Nanobody design against a Variovorax PAAR domain protein

The starting design is a nanobody that sits against a PAAR domain-containing protein from an unclassified Variovorax, using all three CDRs and part of its framework. The structures and the effects on binding are computed, not measured, and may be mistaken.

Target sequence: MHDLPPAERESQLSSGGSGLPVIRVGDKTTHGGFVIEGIDDFKIDGVPVSGVGHKVVCPRCFGVHQIAEGSARTVVHGIPIATESMKTTCGALLIASQKRFCLDPSTILTSRTGQAA

Starting nanobody: QVQLVESGGGLVQPGGRLRLSCAASGFTSKIDVMQWYRQSPGTERELVAAIMMSLGTTDYGDSVKGRFTISRDNAKTTVYLEMNSLKPEDTATYYCSAYSGERQYWGRGTQVTVSS

The predicted pose of the binder on its target:
Amino acid sequence: MHDLPPAERESQLSSGGSGLPVIRVGDKTTHGGFVIEGIDDFKIDGVPVSGVGHKVVCPRCFGVHQIAEGSARTVVHGIPIATESMKTTCGALLIASQKRFCLDPSTILTSRTGQAA
Amino acid sequence: QVQLVESGGGLVQPGGRLRLSCAASGFTSKIDVMQWYRQSPGTERELVAAIMMSLGTTDYGDSVKGRFTISRDNAKTTVYLEMNSLKPEDTATYYCSAYSGERQYWGRGTQVTVSS
């Protein structure tokens, strides 16, 4: 029985190709905010990955905001995973700190509160 | 009722130290994040430091990295801001903030003045 080598090779090819980097807890936004929530058991380099509905602090807009967009293809525990350039509910864009693990952004799911794409 | 009470502000000389405290009480939902913001007259509030209460993960504003440290007590009801190597530019009102139950809460602030 083969362990996940083919899946890792496919992920590495995606990261070297045309995808956008995956968002994690601690990643910044164009408003100077950062992501404060993620999926505790789905991590890149020990840091939880984030997706639609996860909370974002925004020092410009204040209040509770969320990631509003995520990948239609990559869904973990019912949560579409977010990439760089996807929006928060206050209109900020997410900025990934890691650039190796990427997703194809060809289809984006949005939450009801995020009306983009 | 929900309260965030800051303390520990004061007047210090450049290069000095201060420790701020923020005591949280009256929350009925879990506190997800506690933060320190600061504001000088005529400026917007800026994030100074944040701590994610369940995991202990921290983040800092660029202007304070390496000089300020946020921490929490064992009960996760009080957070601290250790401020070292203080500069005149750090002069501001410092506000505690908490995210809980889909809301952001604010304290009344404590004044920090760095002047020779």

Numbering runs sequentially along each chain, not by an antibody scheme. The binder's Val33, Leu47, Ala50 and Met52 cover a hydrophobic patch formed by the target's Val25, Phe34 and Ile36. Its Gln35, Tyr37, Arg45, Tyr99, Gln104 and Trp106 meet the target stretch from Val57 to Val64, while its Asp32 and Glu102 form salt bridges with target Lys55.

Every mutation is in the binder. Each candidate is made from, and compared with, the incumbent, the best design so far.

1. Asp59 to Tyr in CDR2 and Arg103 to Trp in CDR3 are predicted to weaken binding greatly. Asp59 only grazes target Gly26, Lys28 and Phe34, and Arg103 brushes Val64. The candidate has no reliable pose, so whether the added bulk or the lost charges matter is unclear.

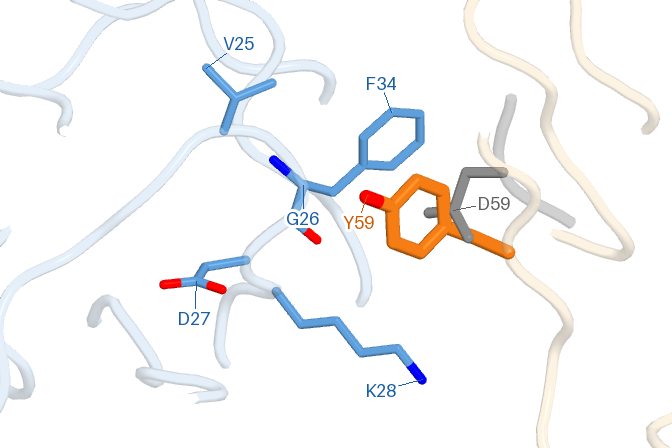
Asp59 to Tyr near target Gly26, Lys28 and Phe34, with the old side chain gray, the new one orange and target residues blue. Here and below, any dashes link polar atoms that lie close in one sampled model; some don't hold up in repeat predictions, and the text doesn't count them.

2. With Gln35 to Leu in CDR1 and Tyr99 to Gly in CDR3, predicted binding is much weaker. Both original residues rest on target Val57, and Tyr99 also covers Gly63 and Val64 and hydrogen-bonds to the Gly63 backbone. No dependable pose emerges. Glycine may leave that surface bare and loosen the loop, though its effect cannot be separated from the leucine's.

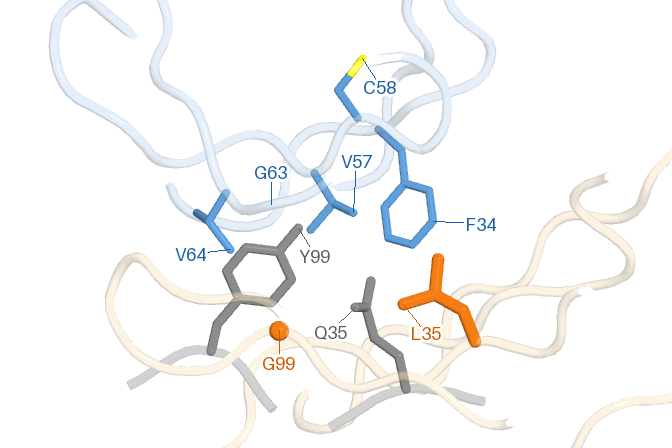
Tyr99 to Gly and Gln35 to Leu beside target Phe34, Val57, Gly63 and Val64.

3. Met52 to Leu in CDR2, paired with Gln104 to Glu in CDR3, is predicted to weaken binding. Met52 spans target Val25, Phe34 and Ile36, and Gln104 hydrogen-bonds to the Gly63 backbone. Leucine has less reach, and glutamate swaps an amide for a charge. Either could matter, but the candidate's placement is too uncertain to tell.

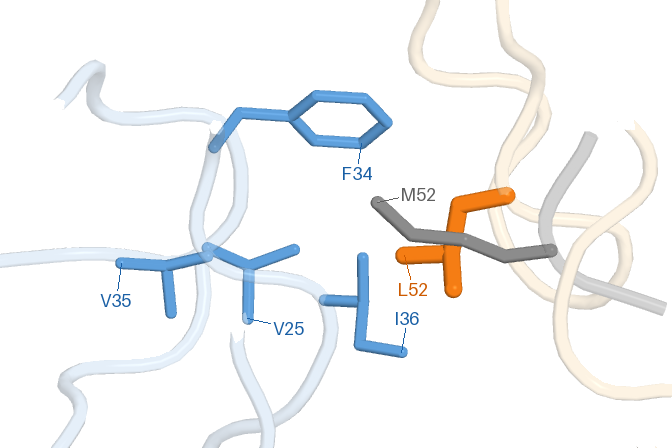
Met52 to Leu beside target Val25, Phe34 and Ile36.

4. Val33 to Tyr in CDR1 and Ala50 to Phe in CDR2 make predicted binding far weaker. The small originals already lie against target Ile36 and Phe34, respectively. The candidate finds no convincing pose, perhaps because there is no room for two added rings.

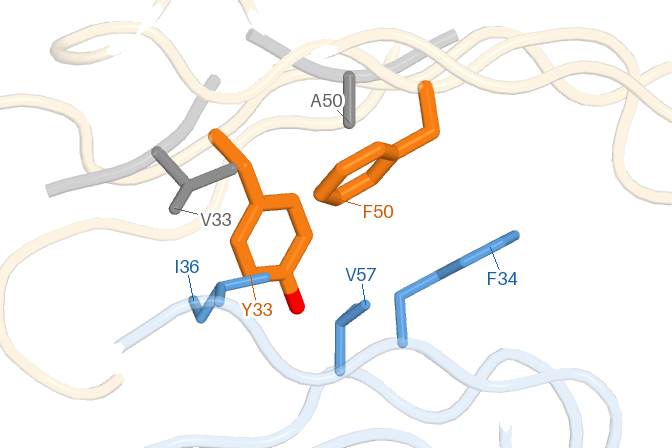
Val33 to Tyr and Ala50 to Phe beside target Phe34, Ile36 and Val57.

5. Met52 to Phe, Tyr99 to Val and Gln104 to Trp are predicted to strengthen binding greatly. Phe52 keeps methionine's contacts and adds target Gly26. Val99 retains only target Val57, while Trp104 lies across Val57, Phe62 and Gly63. Both side-chain hydrogen bonds to Gly63 disappear, but the binder's Tyr37 gains one to the backbone of target Pro59. Broad rings plausibly suit these largely nonpolar surfaces, although no single mutation can take the credit. All three pass into the new incumbent.

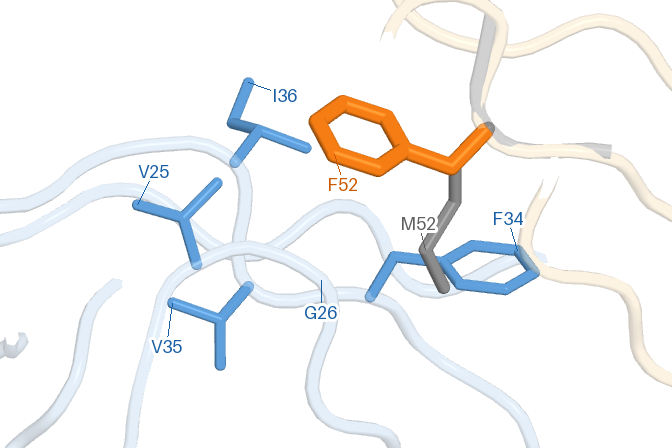
Met52 to Phe near target Val25, Gly26, Phe34 and Ile36, with the old binder laid onto the new pose.

6. Predicted binding is much weaker with Leu55 to Lys and Asp59 to Asn, both in CDR2. In the incumbent, Asp59 now forms salt bridges with target Lys28 and Arg60. Neutral asparagine trades them for a hydrogen bond to the Gly26 backbone. Leu55 skims target Val25 and Gly26, whereas the lysine finds no lasting partner. The pose shifts and Tyr37 loses its hydrogen bond, so the new contacts apparently fail to repay the losses.

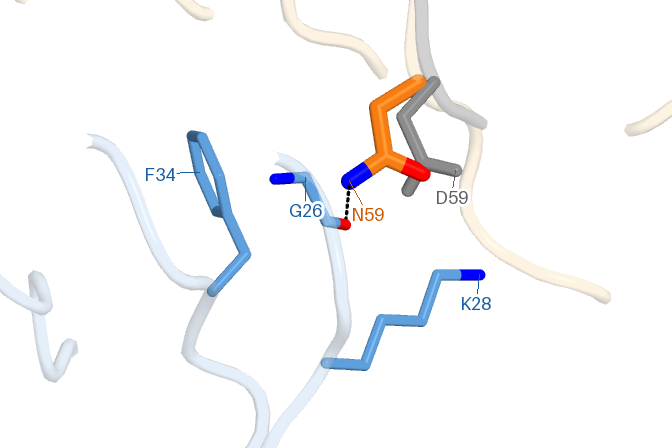
Asp59 to Asn near target Gly26, Lys28 and Phe34, with the old binder laid onto the new pose.

7. Leu55 to Val with Asp59 to Gly is predicted to weaken binding sharply. Glycine removes the charge that pairs with target Lys28 and Arg60 and offers no side chain in return, while valine shortens a residue that scarcely reaches the target. Without a trustworthy pose, this explanation is tentative.

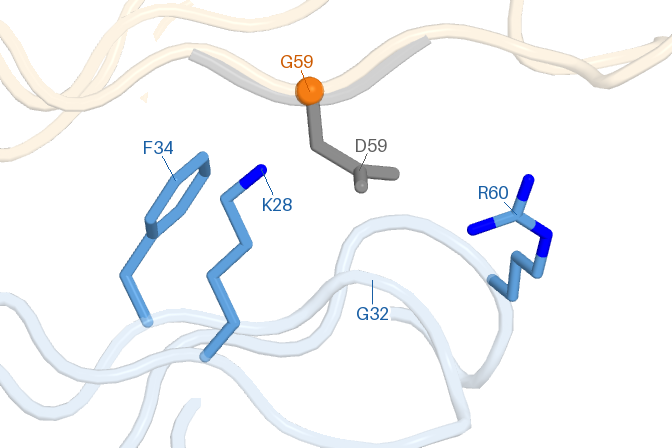
Asp59 to Gly near target Lys28, Gly32, Phe34 and Arg60, with the variant laid onto the earlier design's pose.

8. For Gln35 to Ile together with Glu102 to Ile in CDR3, predicted binding is stronger. Ile35 settles against target Pro59, which the glutamine only brushes. Ile102 gives up the salt bridge to target Lys55 and the contact with Val64, but still leans on the lysine, whose long hydrocarbon stem can suit a nonpolar neighbor. That salt bridge appears dispensable in this pairing, and the incumbent takes on both isoleucines.

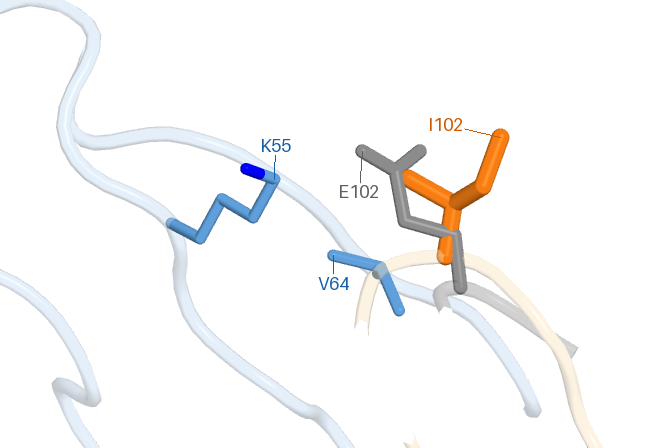
Glu102 to Ile beside target Lys55 and Val64.

9. Leu55 to Met and Asp59 to Pro are predicted to weaken binding. The pose shifts, placing Met55 on target Pro48 and the new proline on Gly26. Asp59's salt bridges go, although the binder's Glu44 picks up target Arg60. The binder's Val33 also leaves target Phe34 and Val57. The contacts show a trade without revealing why it is unfavorable.

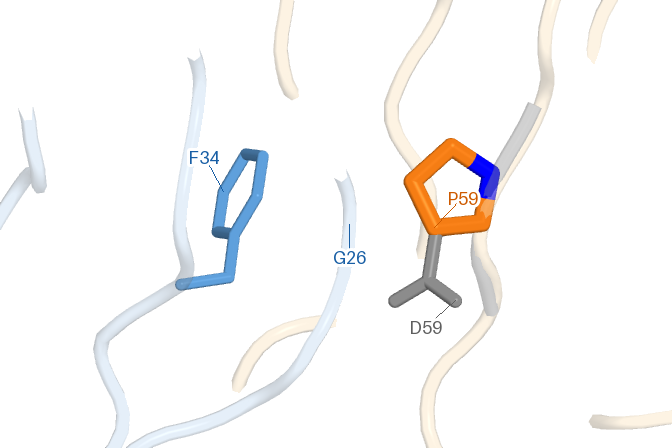
Asp59 to Pro near target Gly26 and Phe34, with the old binder laid onto the new pose.

10. Val33 to Phe, Leu55 to Asn and Trp104 to Glu leave predicted binding far weaker. No reliable pose remains. Glutamate puts a charge where tryptophan covers target Val57, Phe62 and Gly63, and phenylalanine may crowd valine's place against Phe34 and Val57. The asparagine's share is unknown.

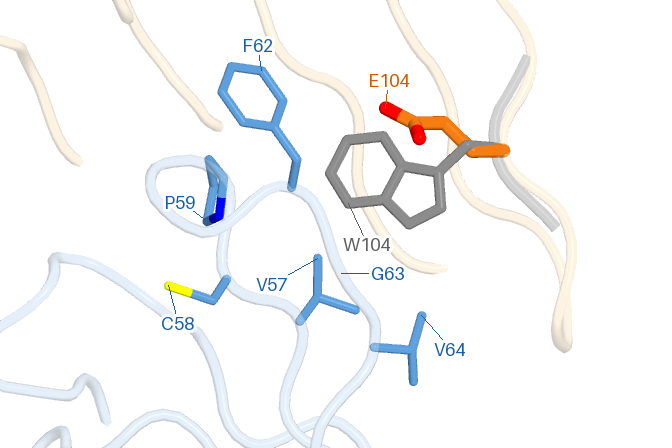
Trp104 to Glu near target Val57, Phe62 and Gly63, with the variant laid onto the earlier design's pose.

11. Ile35 to Gln, Ile102 to Ser and Trp104 to Gln are predicted to weaken binding greatly. Gln35 loses the packing on target Pro59, and Ser102 leaves Lys55. Gln104 recovers its hydrogen bond to target Gly63 but gives up Val57 and Phe62. The result suggests that this hydrogen bond cannot make up for so much lost nonpolar contact.

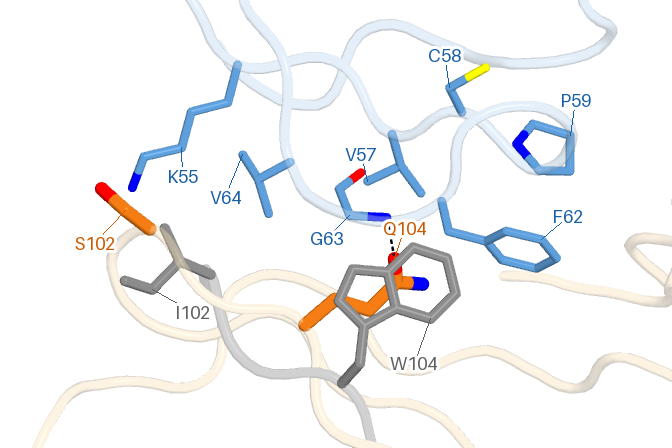
Trp104 to Gln and Ile102 to Ser near target Lys55, Val57, Phe62, Gly63 and Val64.

12. With Phe52 to Val and Trp104 to Val, predicted binding is much weaker, and the binder has no dependable placement. One ring covers target Val25, Gly26, Phe34 and Ile36, and the other Val57, Phe62 and Gly63. Valine is hydrophobic too, so size and shape probably matter at one or both positions.

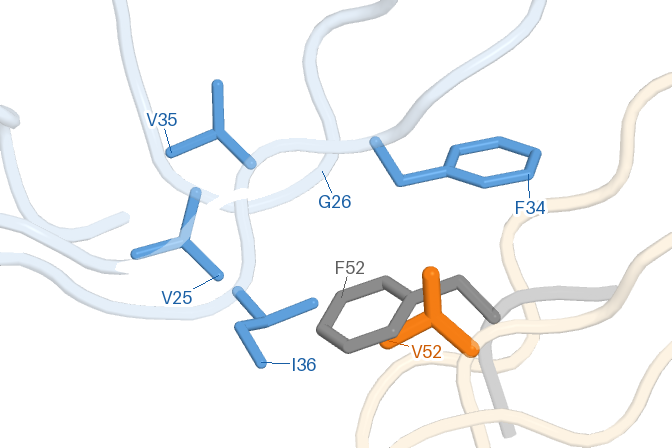
Phe52 to Val beside target Val25, Gly26, Phe34 and Ile36.

13. Thr57 to Ile in CDR2 with Asp59 to Pro is predicted to strengthen binding. The pose shifts much as in candidate 9: the proline meets target Gly26, Glu44 pairs with Arg60, Ile35 moves onto Phe34, and Tyr37 hydrogen-bonds to the Gly32 backbone. Here, though, binder residue 57 exchanges target Lys28 and Phe34 for Val25, a natural partner for isoleucine. The proline's value seems to depend on its neighbors, with Ile57, the retained Leu55 or both making the difference. Both mutations join the incumbent.

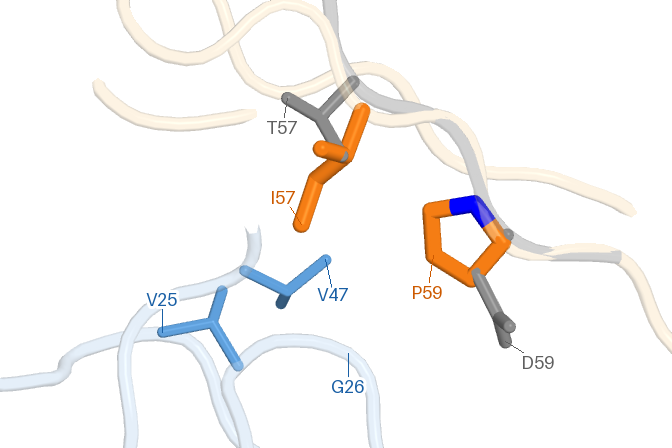
Asp59 to Pro and Thr57 to Ile near target Val25, Gly26 and Val47, with the old binder laid onto the new pose.

14. Predicted binding is far weaker after Val33 to Phe and Arg103 to Tyr. Val33 now only skims target Phe34 and Ile36, and Arg103 grazes Val64, yet the candidate yields no convincing pose. As in candidates 4 and 10, a ring at 33 accompanies the loss, so light contact may not mean spare room.

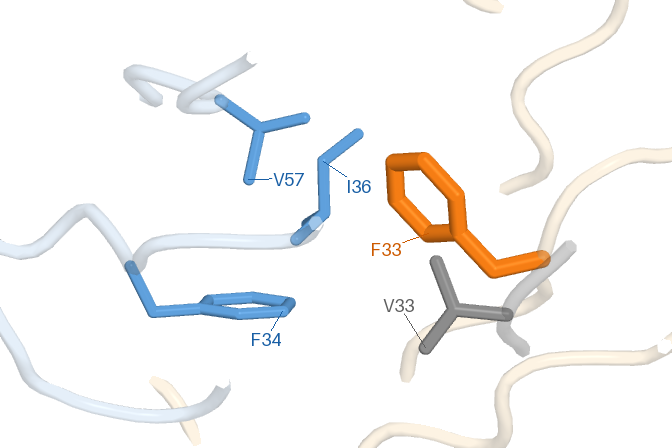
Val33 to Phe near target Phe34, Ile36 and Val57.

15. Ala50 to Val, Phe52 to Trp and Leu55 to Val are predicted to weaken binding substantially. The first two enlarge residues already touching target Phe34, and the third shortens one that now rests on Pro48. Overfilling the hydrophobic patch is a plausible cause, but there is no reliable pose to confirm it.

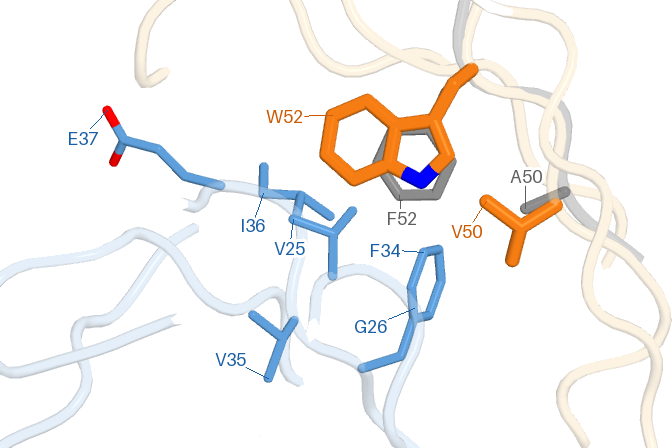
Phe52 to Trp and Ala50 to Val near target Val25, Phe34 and Ile36, with the variant laid onto the earlier design's pose.

16. Leu55 to Phe and Arg103 to Asn leave predicted binding essentially unchanged. Phe55 keeps target Pro48 and adds Val25, while Asn103 brushes Val64 just as arginine does. Both positions appear to allow some variety, but the extra contact brings no evident net gain, and neither mutation is kept.

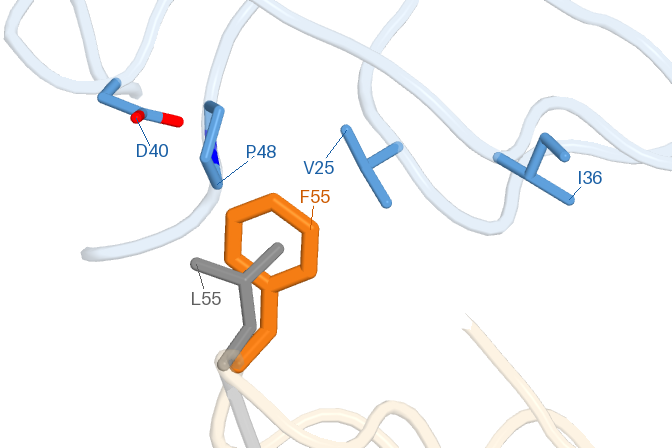
Leu55 to Phe near target Val25, Ile36 and Pro48.

17. With Val99 to Phe, Gly101 to Pro and Arg103 to His, all in CDR3, predicted binding is much weaker. Phe99 keeps valine's current partner, target Ile36, and adds Val57, but Trp104 loses Gly63 and His103 makes no steady contact. Gly101's backbone hydrogen bond to target Lys55 also disappears. Proline, which is rigid and lacks a backbone NH, may disturb the loop.

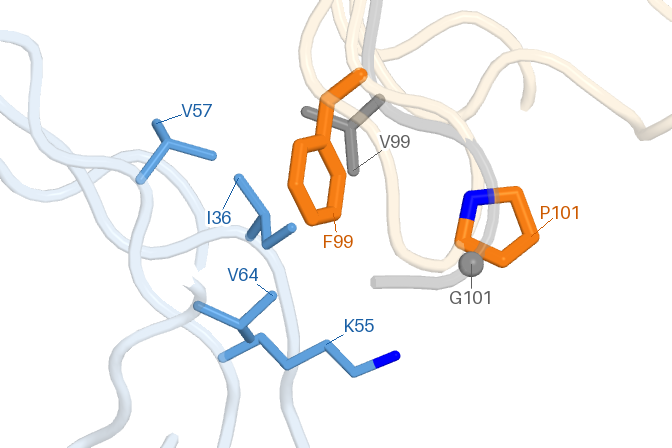
Val99 to Phe and Gly101 to Pro near target Ile36, Lys55, Val57 and Val64.

18. Val33 to Pro and Phe52 to Tyr are predicted to weaken binding markedly. Pro33 sits more firmly on target Phe34 and Ile36, while Tyr52 gains a hydrogen bond to the Val35 backbone but loses Phe34. The contacts alone do not explain so large a drop. Burying a hydroxyl or constraining CDR1 could contribute.

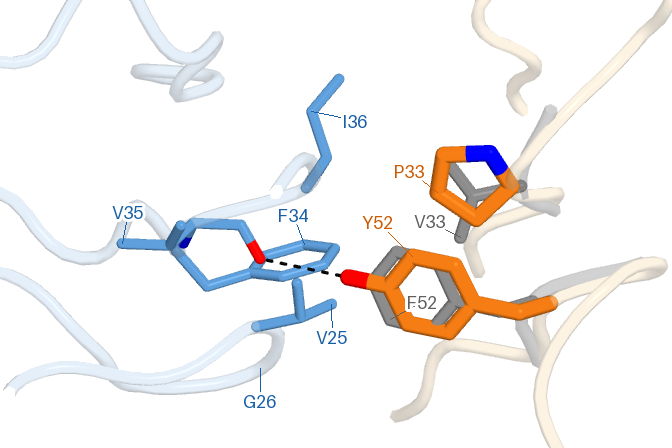
Phe52 to Tyr and Val33 to Pro beside target Val25, Phe34, Val35 and Ile36.

19. Ile57 to Thr and Gly101 to Arg make predicted binding far weaker. Threonine loses the contact with target Val25 and finds no other. Arg101 preserves the backbone hydrogen bond to target Lys55, but brings a positive charge near it. The lost packing fits candidate 13, though repulsion or the loss of glycine's flexibility could also be responsible.

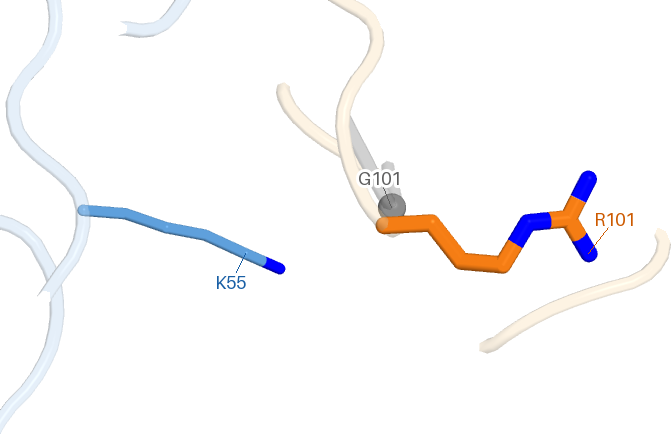
Gly101 to Arg beside target Lys55.

The best design overall is candidate 13, which also carries the mutations of candidates 5 and 8. Its predicted binding is far stronger than that of the starting design, and its interface is modelled with confidence.

Final nanobody: QVQLVESGGGLVQPGGRLRLSCAASGFTSKIDVMIWYRQSPGTERELVAAIFMSLGITPYGDSVKGRFTISRDNAKTTVYLEMNSLKPEDTATYYCSAVSGIRWYWGRGTQVTVSS

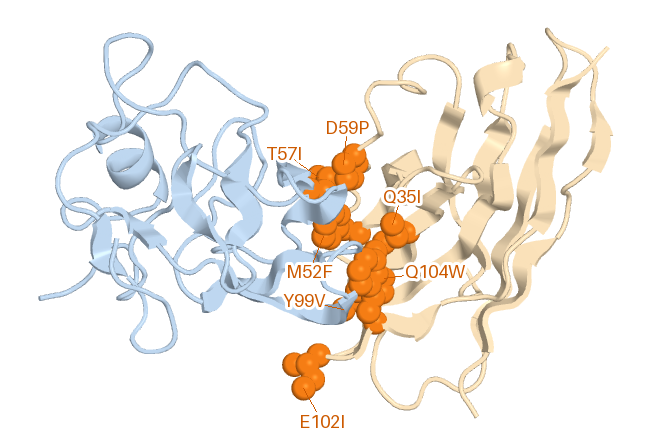
The final complex, with the target pale blue, the binder pale orange and side chains that differ from the start as orange spheres.

The predictions favor closely fitted nonpolar cover of two target surfaces. On the patch around Val25, Phe34 and Ile36, the binder does best with phenylalanine at 52, a small residue at 50, and aliphatic side chains at 35, 47, 57 and 99. On the stretch from Val57 to Gly63, the predictions favor a broad tryptophan at binder position 104. At the edge, leucine or phenylalanine at binder position 55 reaches target Pro48, and proline at 59 suits Gly26 when accompanied by Leu55 and Ile57.

Polar contacts frame this core. The binder's Glu44 and Asp62 pair with target Arg60 and Lys28, and its Tyr37 hydrogen-bonds to the Gly32 backbone. The backbones of its Tyr60 and Gly101 hold target Lys28 and Lys55. The framework contacts are untested by mutation, and the salt bridge from binder position 102 appears optional.

The predictions disfavor candidates with rings at binder position 33, more bulk at 50, a replacement for Phe52 or Gly101, or a smaller or polar residue at 104. Because the mutations all come in groups, these are recurring patterns and not isolated effects.